# Mutating a minibinder against an acyl-CoA thioesterase

The target, an acyl-CoA thioesterase from a Gammaproteobacteria bacterium: MIESQWKHVVEWGECDPAGIVFYPNFYRWFDTSSHHMMKIHGFGQNEMISLYGIVGFPLIEAHAKFLQPLRWEDQVKVQSFIQKHSRRTFTIQHKIYRLTDSEELCVDGYEVRIWGMKDKETGVLNAWNLPDEFIQYLTNSSD

The starting design, a 63-residue minibinder: DELAEARQKAEDAARIATEPPTEESEQVNRQAIFVEVGGDVYFAQLVKNKKGEWKLKRIRKAR

Predicted structure:
Amino acid sequence: MIESQWKHVVEWGECDPAGIVFYPNFYRWFDTSSHHMMKIHGFGQNEMISLYGIVGFPLIEAHAKFLQPLRWEDQVKVQSFIQKHSRRTFTIQHKIYRLTDSEELCVDGYEVRIWGMKDKETGVLNAWNLPDEFIQYLTNSSD
Amino acid sequence: DELAEARQKAEDAARIATEPPTEESEQVNRQAIFVEVGGDVYFAQLVKNKKGEWKLKRIRKAR
């Protein structure tokens, strides 16, 4: 399974007037963690744009369950992994933990992304079939 | 010959990735790399052994 961890300390400016993380920041953390995961596995967006001529890994779906609040100066870990893929999509699961003496799950969500290719004639963004190299890498992850 | 050069580049990358581990490189036990030889791009997979050394597992021409 392709996975990564991204650690972060909650900043004052990420919180709302109630003193808890303003929910859009969880999606910013998902996005950051997804790009981190792709990069450390060798599929960084800039390299894939250069190699394949894609526009990147556009998001087509995102979902989150907010289980426990997070507050200023909490230490968090975003555990991310590719849960599944289709011919044209891959789904990245994100689990955000508060780190104390233990790990408490605070947010559980996912993103669905594509390899985006812009049609030269129409300008329409299309989902590219996942490259064979990427699928080969994904399917060998159980080792 | 071209494959041999690509293999050597991938093995060099594995050696370089081993020497000063980064916080990011310590998170994974495998990674993909892409090397270019003579206008062709090769897809290589590196795996980390139990000693923490990156080794080339496979390499082929990318499409």
């Amino acid at each position: 399974m392709i996975e990564s961890q991204w650690k972060h300390v909650v900043e004052w400016g990420e919180c709302d007037p109630a003193g808890i993380v303003f929910y859009p920041n969880f999606y910013r953390w998902f996005d950051t963690s997804s790009h981190h995961m792709m990069k450390i596995h060798g599929f960084g967006q800039n390299e894939m744009i250069s190699l394949y001529g894609i526009v990147g890994f556009p998001l087509i779906e995102a979902h989150a369950k907010f289980l426990q609040p997070l507050r200023w100066e909490d230490q968090v870990k975003v555990q991310s992994f590719i849960q599944k893929h289709s011919r044209r999509t891959f789904t990245i699961q994100h689990k955000i933990y508060r780190l104390t003496d233990s790990e408490e799950l605070c947010v559980d969500g996912y993103e669905v992304r594509i390899w985006g290719m812009k049609d030269k004639e129409t300008g329409v963004l299309n989902a590219w079939n996942l490259p064979d190299e990427f699928i080969q890498y994904l399917t060998n992850s159980s080792d | 010959d071209e494959l041999a050069e690509a293999r050597q580049k991938a093995e060099d990358a594995a050696r370089i990735a081993t020497e000063p581990p980064t916080e990011e490189s310590e998170q994974v036990n495998r990674q993909a790399i892409f090397v270019e030889v003579g206008g062709d791009v090769y897809f290589a997979q590196l795996v980390k052994n139990k000693k923490g050394e990156w080794k080339l597992k496979r390499i082929r021409k990318a499409r």

The site lay mainly on two helical stretches of the target, roughly H36 to Y52 and D132 to L138, with the connecting loops and both chain ends close by. It offered hydrophobic side chains, including I40, F43, M48, L51 and Y137, bordered by the polar E133 and Q136. The binder met it with its second helix and a three-stranded sheet.

All structures and effects described here came from computational prediction, and none was confirmed by experiment.

## The sheet and the helix beside it

Step 1 introduced A32G and R60W, giving a far weaker predicted hit than the starting design. Binder A32, on the first strand, had made a backbone hydrogen bond with target H41 and rested against target F43 and Y137. R60, on the third, had formed a salt bridge with target E133 and a hydrogen bond to Q136. Glycine removes a methyl group and tryptophan a charge, so either could explain why the variant found no reliable placement.

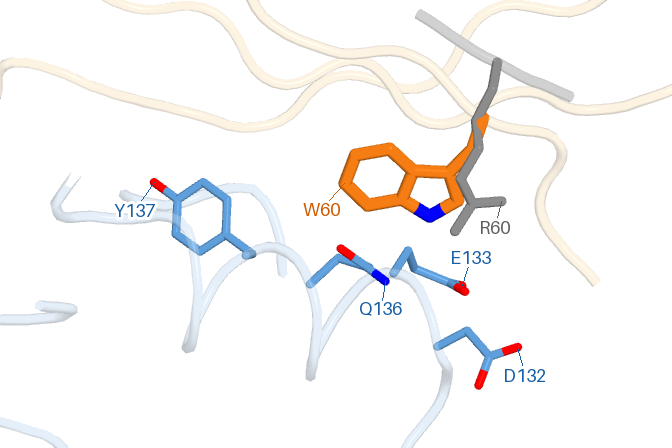
R60W near target D132, E133, Q136 and Y137, with the old side chain gray, the new one orange and target residues blue. Here and below, any dashes link polar atoms that lie close in one sampled model; a bond that most other predictions lack is treated as absent in the text.

In step 2, with Q45S present, predicted binding was diminished. Glutamine had reached from the binder's second strand to target Y137, whereas serine made no lasting contact, and binder R30 also lost its packing against target N140. Serine was probably too short to cover the tyrosine ring.

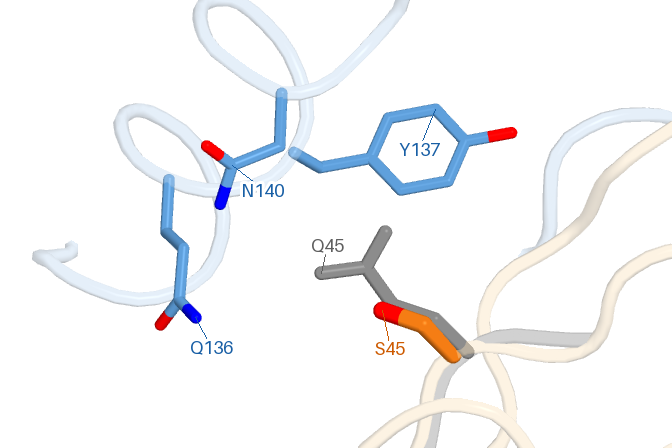
Q45S near target Q136, Y137 and N140.

Step 3 combined Q27Y with R58L, and computed affinity fell far below that of the starting design. Binder Q27, in the second helix, had hydrogen-bonded to target H36 and the backbone of Q5 while lying against I40; R58 had only grazed target Q136 and N140. No dependable complex emerged. Replacing the well-connected amide with a bulky ring was the likelier cause, though the pairing left that unproven.

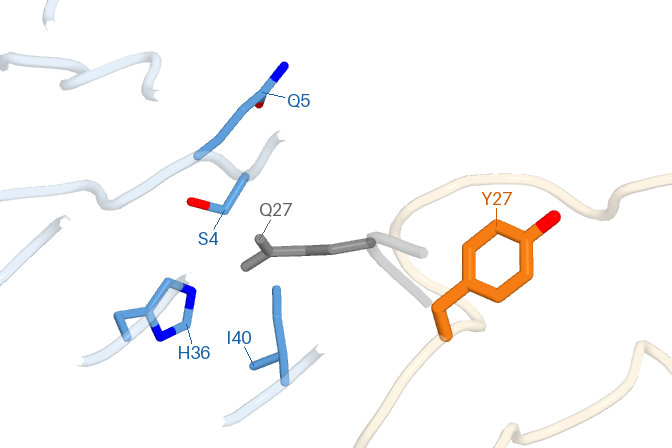
Q27Y, laid onto the earlier design's pose, near target S4, Q5, H36 and I40.

Step 4's pair, K57V and R60N, underperformed the starting design in prediction. Neither lysine nor valine at binder position 57 held a contact. Asparagine at 60, short and neutral, gave up the salt bridge to target E133 and merely brushed Q136, suggesting that arginine's reach and charge were useful there.

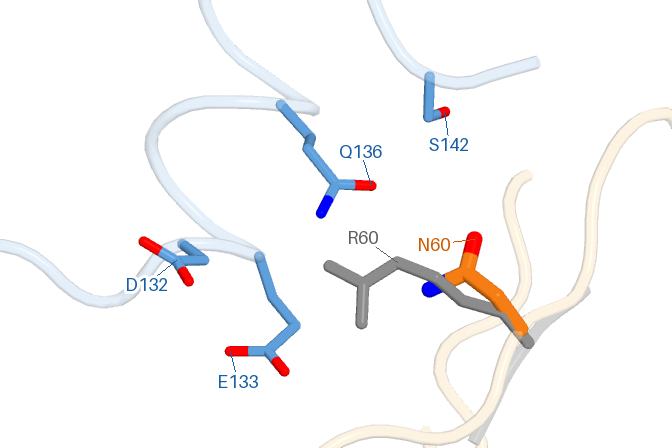
R60N near target D132, E133, Q136 and S142.

Step 5 brought E36R and Q45M, a stronger predicted hit, and both were carried forward as the best design so far. Binder E36 had been out of contact, and arginine just reached target S50 and L51. Methionine lay against target Y137 as glutamine had, and its flexible, nonpolar chain plausibly suited the ring better. The gain could not be assigned to either mutation alone.

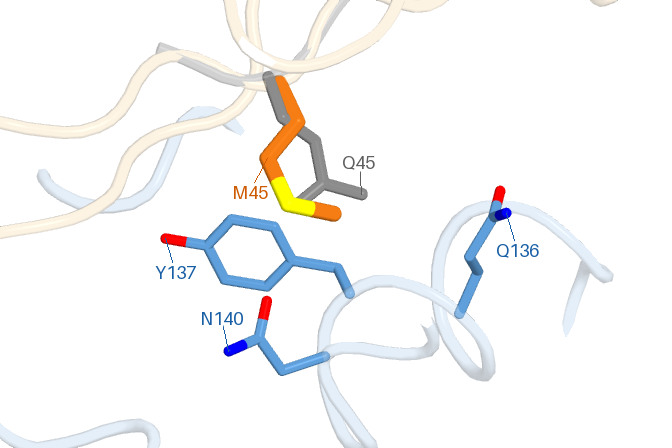
Q45M near target Q136, Y137 and N140.

With R36Y in step 6, modelled binding appeared essentially unaffected, so arginine stayed. Tyrosine skimmed target L51 and no longer reached S50. Elsewhere, binder R63 gained a backbone hydrogen bond to target E133, while binder Q31 lost one to Y137. Position 36 seemed too peripheral to require a positive charge.

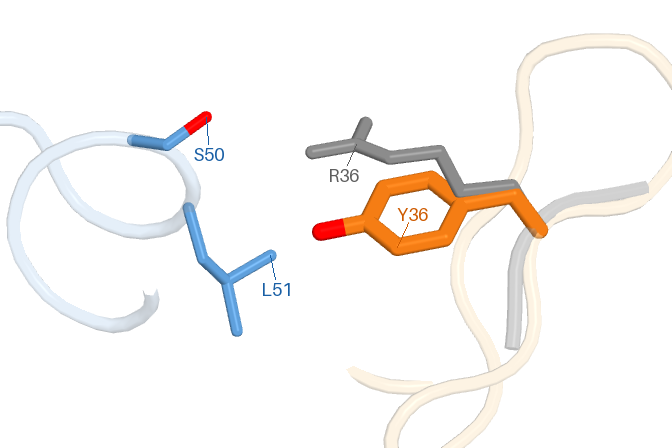
R36Y near target S50 and L51.

## The first strand and its neighbours

Step 7 paired Q27L with F34Q, and in silico affinity dropped far below that of the best design so far. Binder F34 had sat against target F43, M48 and L51, a hydrophobic patch poorly suited to an amide. Leucine at 27, in turn, could not supply glutamine's hydrogen bond to the target's Q5 backbone. Both chemistries looked mismatched, and the binder's position became uncertain.

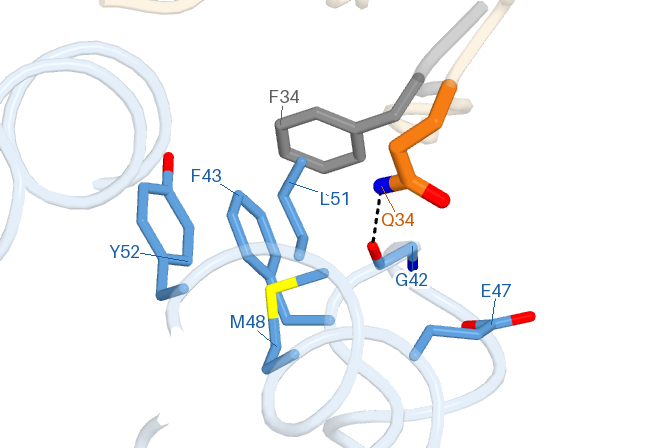
F34Q near target G42, F43, E47, M48, L51 and Y52.

The step 8 set, R30K and F34G, also fell far short in prediction. Binder R30 had bonded through its backbone to target H41 and Y137, and through its side chain to N140 and the Y137 backbone. Lysine keeps the charge but lacks arginine's flat, branched hydrogen-bonding group, while glycine at 34 leaves nothing to cover the hydrophobic patch. With no trustworthy complex, the two effects could not be separated.

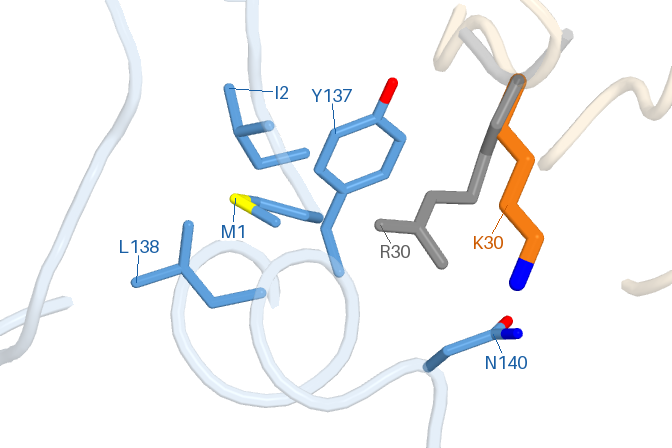
R30K, laid onto the earlier design's pose, near target M1, I2, Y137, L138 and N140.

In step 9, the binder with R30W and A32L was a far weaker predicted hit. Both original residues had packed against target Y137. Tryptophan could not reproduce arginine's polar network, and leucine may have crowded the space beside target F43 and Y137, but the model settled on no clear arrangement.

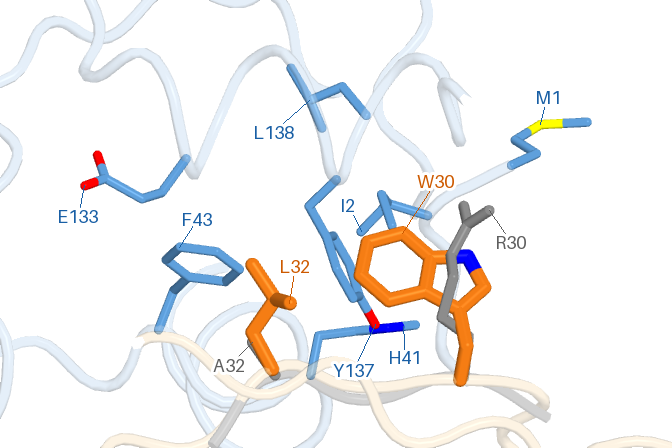
R30W and A32L, laid onto the earlier design's pose, near target M1, I2, H41, F43, E133, Y137 and L138.

With A32H and M45Q in step 10, predicted binding was greatly diminished. Again no reliable complex formed. Glutamine at binder position 45 had been compatible with docking in the starting design, so suspicion fell mainly on histidine, a polar ring where a methyl had fitted against the target's aromatics.

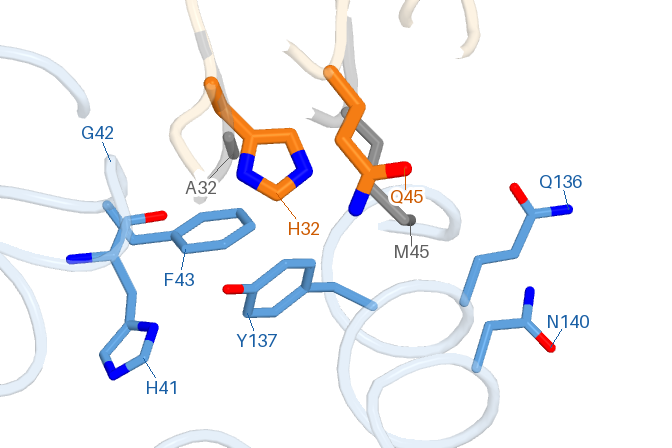
A32H and M45Q near target H41, G42, F43, Q136, Y137 and N140.

Step 11 tried A32W and A62E, and computed affinity declined steeply. Tryptophan was probably too large where the binder's backbone approached target H41. Binder A62, in the terminal loop, had touched target E133, so glutamate risked bringing like charges together. Either might account for the absence of a credible pose.

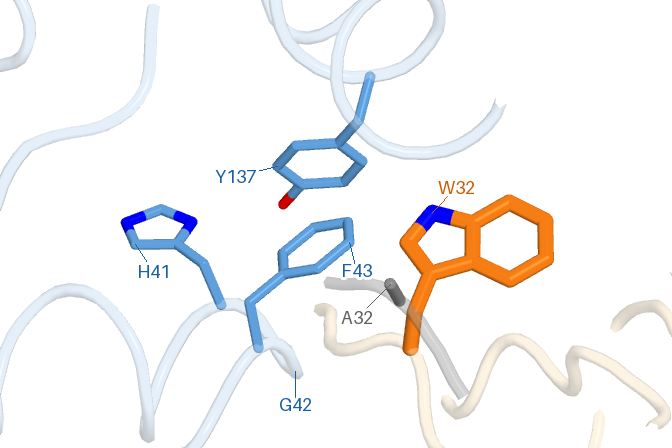
A32W near target H41, G42, F43 and Y137.

Step 12's mutations, R30A and M45F, underperformed the best design so far by a wide predicted margin. Alanine removed the arginine side chain that had engaged target Y137 and N140, and phenylalanine put a rigid ring where methionine had lain on Y137. The docking was too uncertain to show whether that ring could be accommodated.

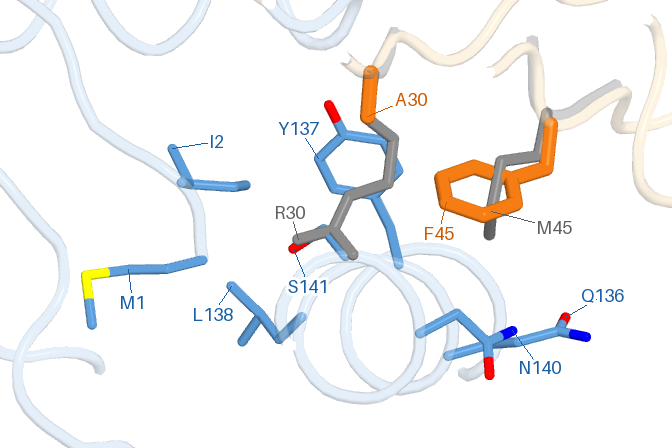
R30A and M45F near target M1, I2, Q136, Y137, L138, N140 and S141.

Step 13, with binder mutations R30Q and F43D, gave another far weaker predicted hit. Glutamine can donate hydrogen bonds but is shorter than arginine and uncharged. The binder's F43, on the second strand, had packed against target E133, where aspartate would both lose surface and invite repulsion. The variant had no convincing placement.

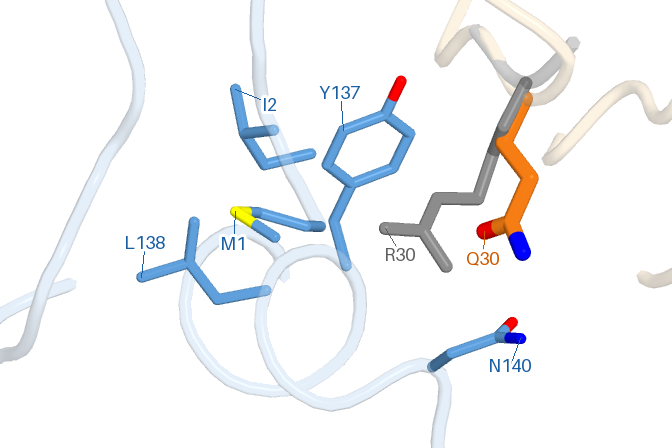
R30Q, laid onto the earlier design's pose, near target M1, I2, Y137, L138 and N140.

## The rim of the sheet

In the presence of R36K, in step 14, modelled binding was about the same, and arginine was retained. Lysine made the same glancing approach to target S50 and L51. Taken with the tyrosine result, this marked binder position 36 as tolerant.

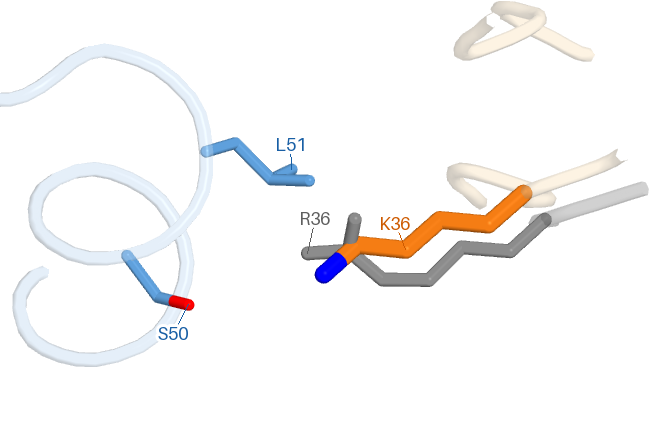
R36K near target S50 and L51.

Step 15 made R58S, and in silico affinity improved, giving a new best design so far. Binder R58 had by then been packing on target Q136 and S142 and hydrogen-bonding to the backbone of S141, S142 and D143. Serine kept only the S142 contact. However, binder F43 now reached target Q136, M45 reached N140, and K57 bonded to the N140 backbone. The smaller residue may have let its neighbours settle closer, outweighing bonds to a probably mobile tail.

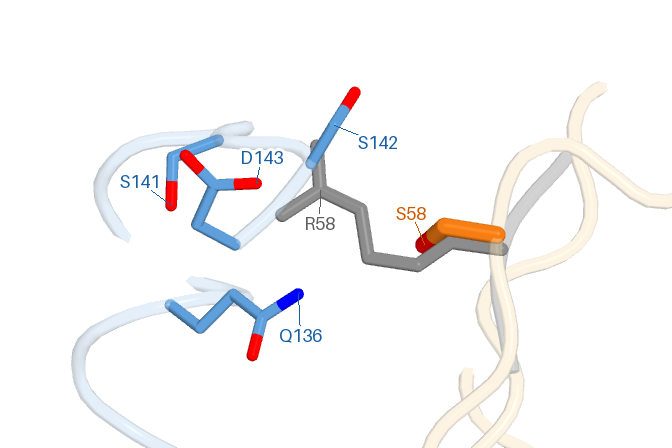
R58S near target Q136, S141, S142 and D143.

## The first strand and the approach to the second helix

The step 16 pair, Q27E and A32P, was predicted to do far worse than the best design so far. Proline lacks a backbone amide hydrogen and distorts strands, which could have broken binder position 32's bond with target H41. Glutamate at 27 cannot donate a hydrogen bond, as glutamine presumably did to the target's Q5 backbone. No well-defined complex remained.

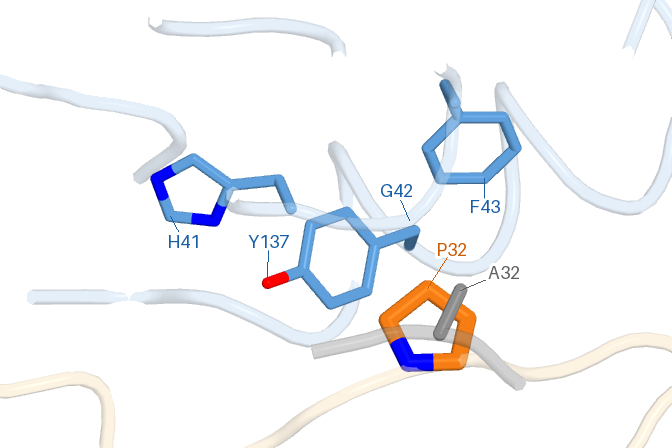
A32P near target H41, G42, F43 and Y137.

In step 17, T22S with A32M made a far weaker predicted hit. Binder position 22, in a loop, stayed clear of the target. Methionine preserved the backbone bond to target H41 and the packing on target F43 and Y137, but the surroundings shifted. Binder R30 lost its packing on target N140, F34 left E133, and binder F43 traded Q136 for L51. The extra bulk may have wedged the sheet out of position, although T22S was not tested separately.

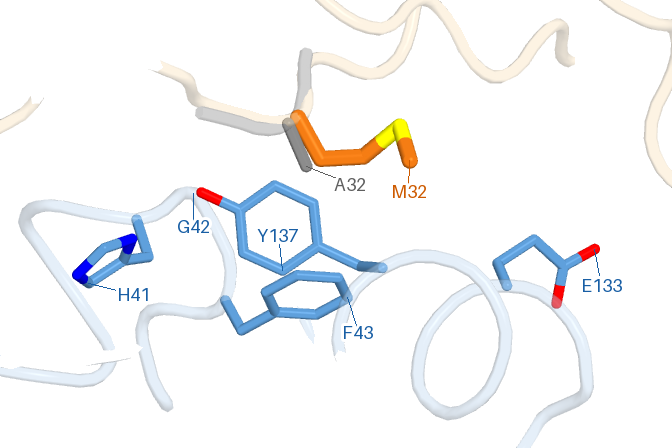
A32M near target H41, G42, F43, E133 and Y137.

With P20N and E26L in step 18, predicted binding was enhanced, and both were kept. Neither binder position, 20 in a loop or 26 in the second helix, held a target contact before or after. The contacts therefore did not explain the gain, and any effect on the binder's own fold remained conjecture.

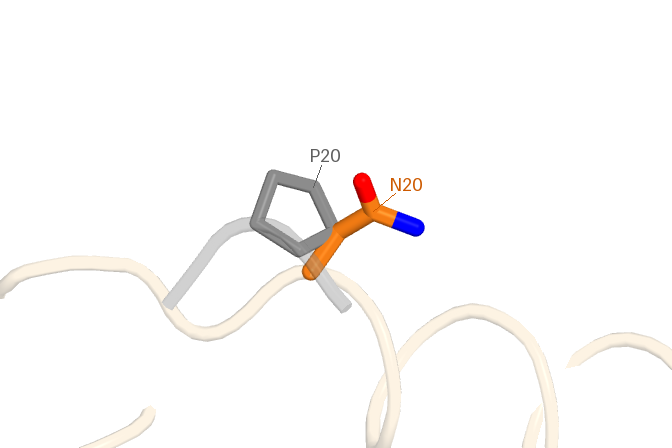
P20N, with no target residue close enough to be drawn.

## The interface as a whole

The best design overall carried P20N, E26L, E36R, Q45M and R58S. Its predicted binding was far better than the starting design's, and its interface was modelled with confidence.

Its sequence: DELAEARQKAEDAARIATENPTEESLQVNRQAIFVRVGGDVYFAMLVKNKKGEWKLKSIRKAR

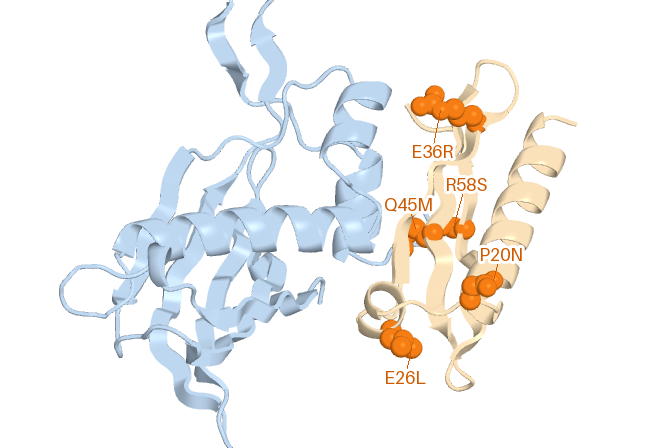
The final complex, with the target pale blue, the binder pale orange and side chains that differ from the start as orange spheres.

The predictions favored a binder that brought its first strand close to target H41, with alanine at 32 against the target's F43 and Y137 and phenylalanine at 34 over F43, M48 and L51. Glutamine at binder position 27 supplied a bond to the target's Q5 backbone, and arginine at 30 engaged Y137 and N140. Every variant altering these four positions fared far worse, though each carried two mutations, so no single requirement was isolated.

Around that core, the predictions favored a long side chain such as methionine at binder position 45 over target Y137, arginine at 60 to pair with E133, and serine over arginine at 58, which left K57 bonding to target N140. Position 36 accepted arginine, lysine or tyrosine about equally. The changes they argued against were bulk, glycine or proline at 32, loss of the ring at 34, a short side chain at 45, and acidic residues at 43 or 62, facing the target's E133.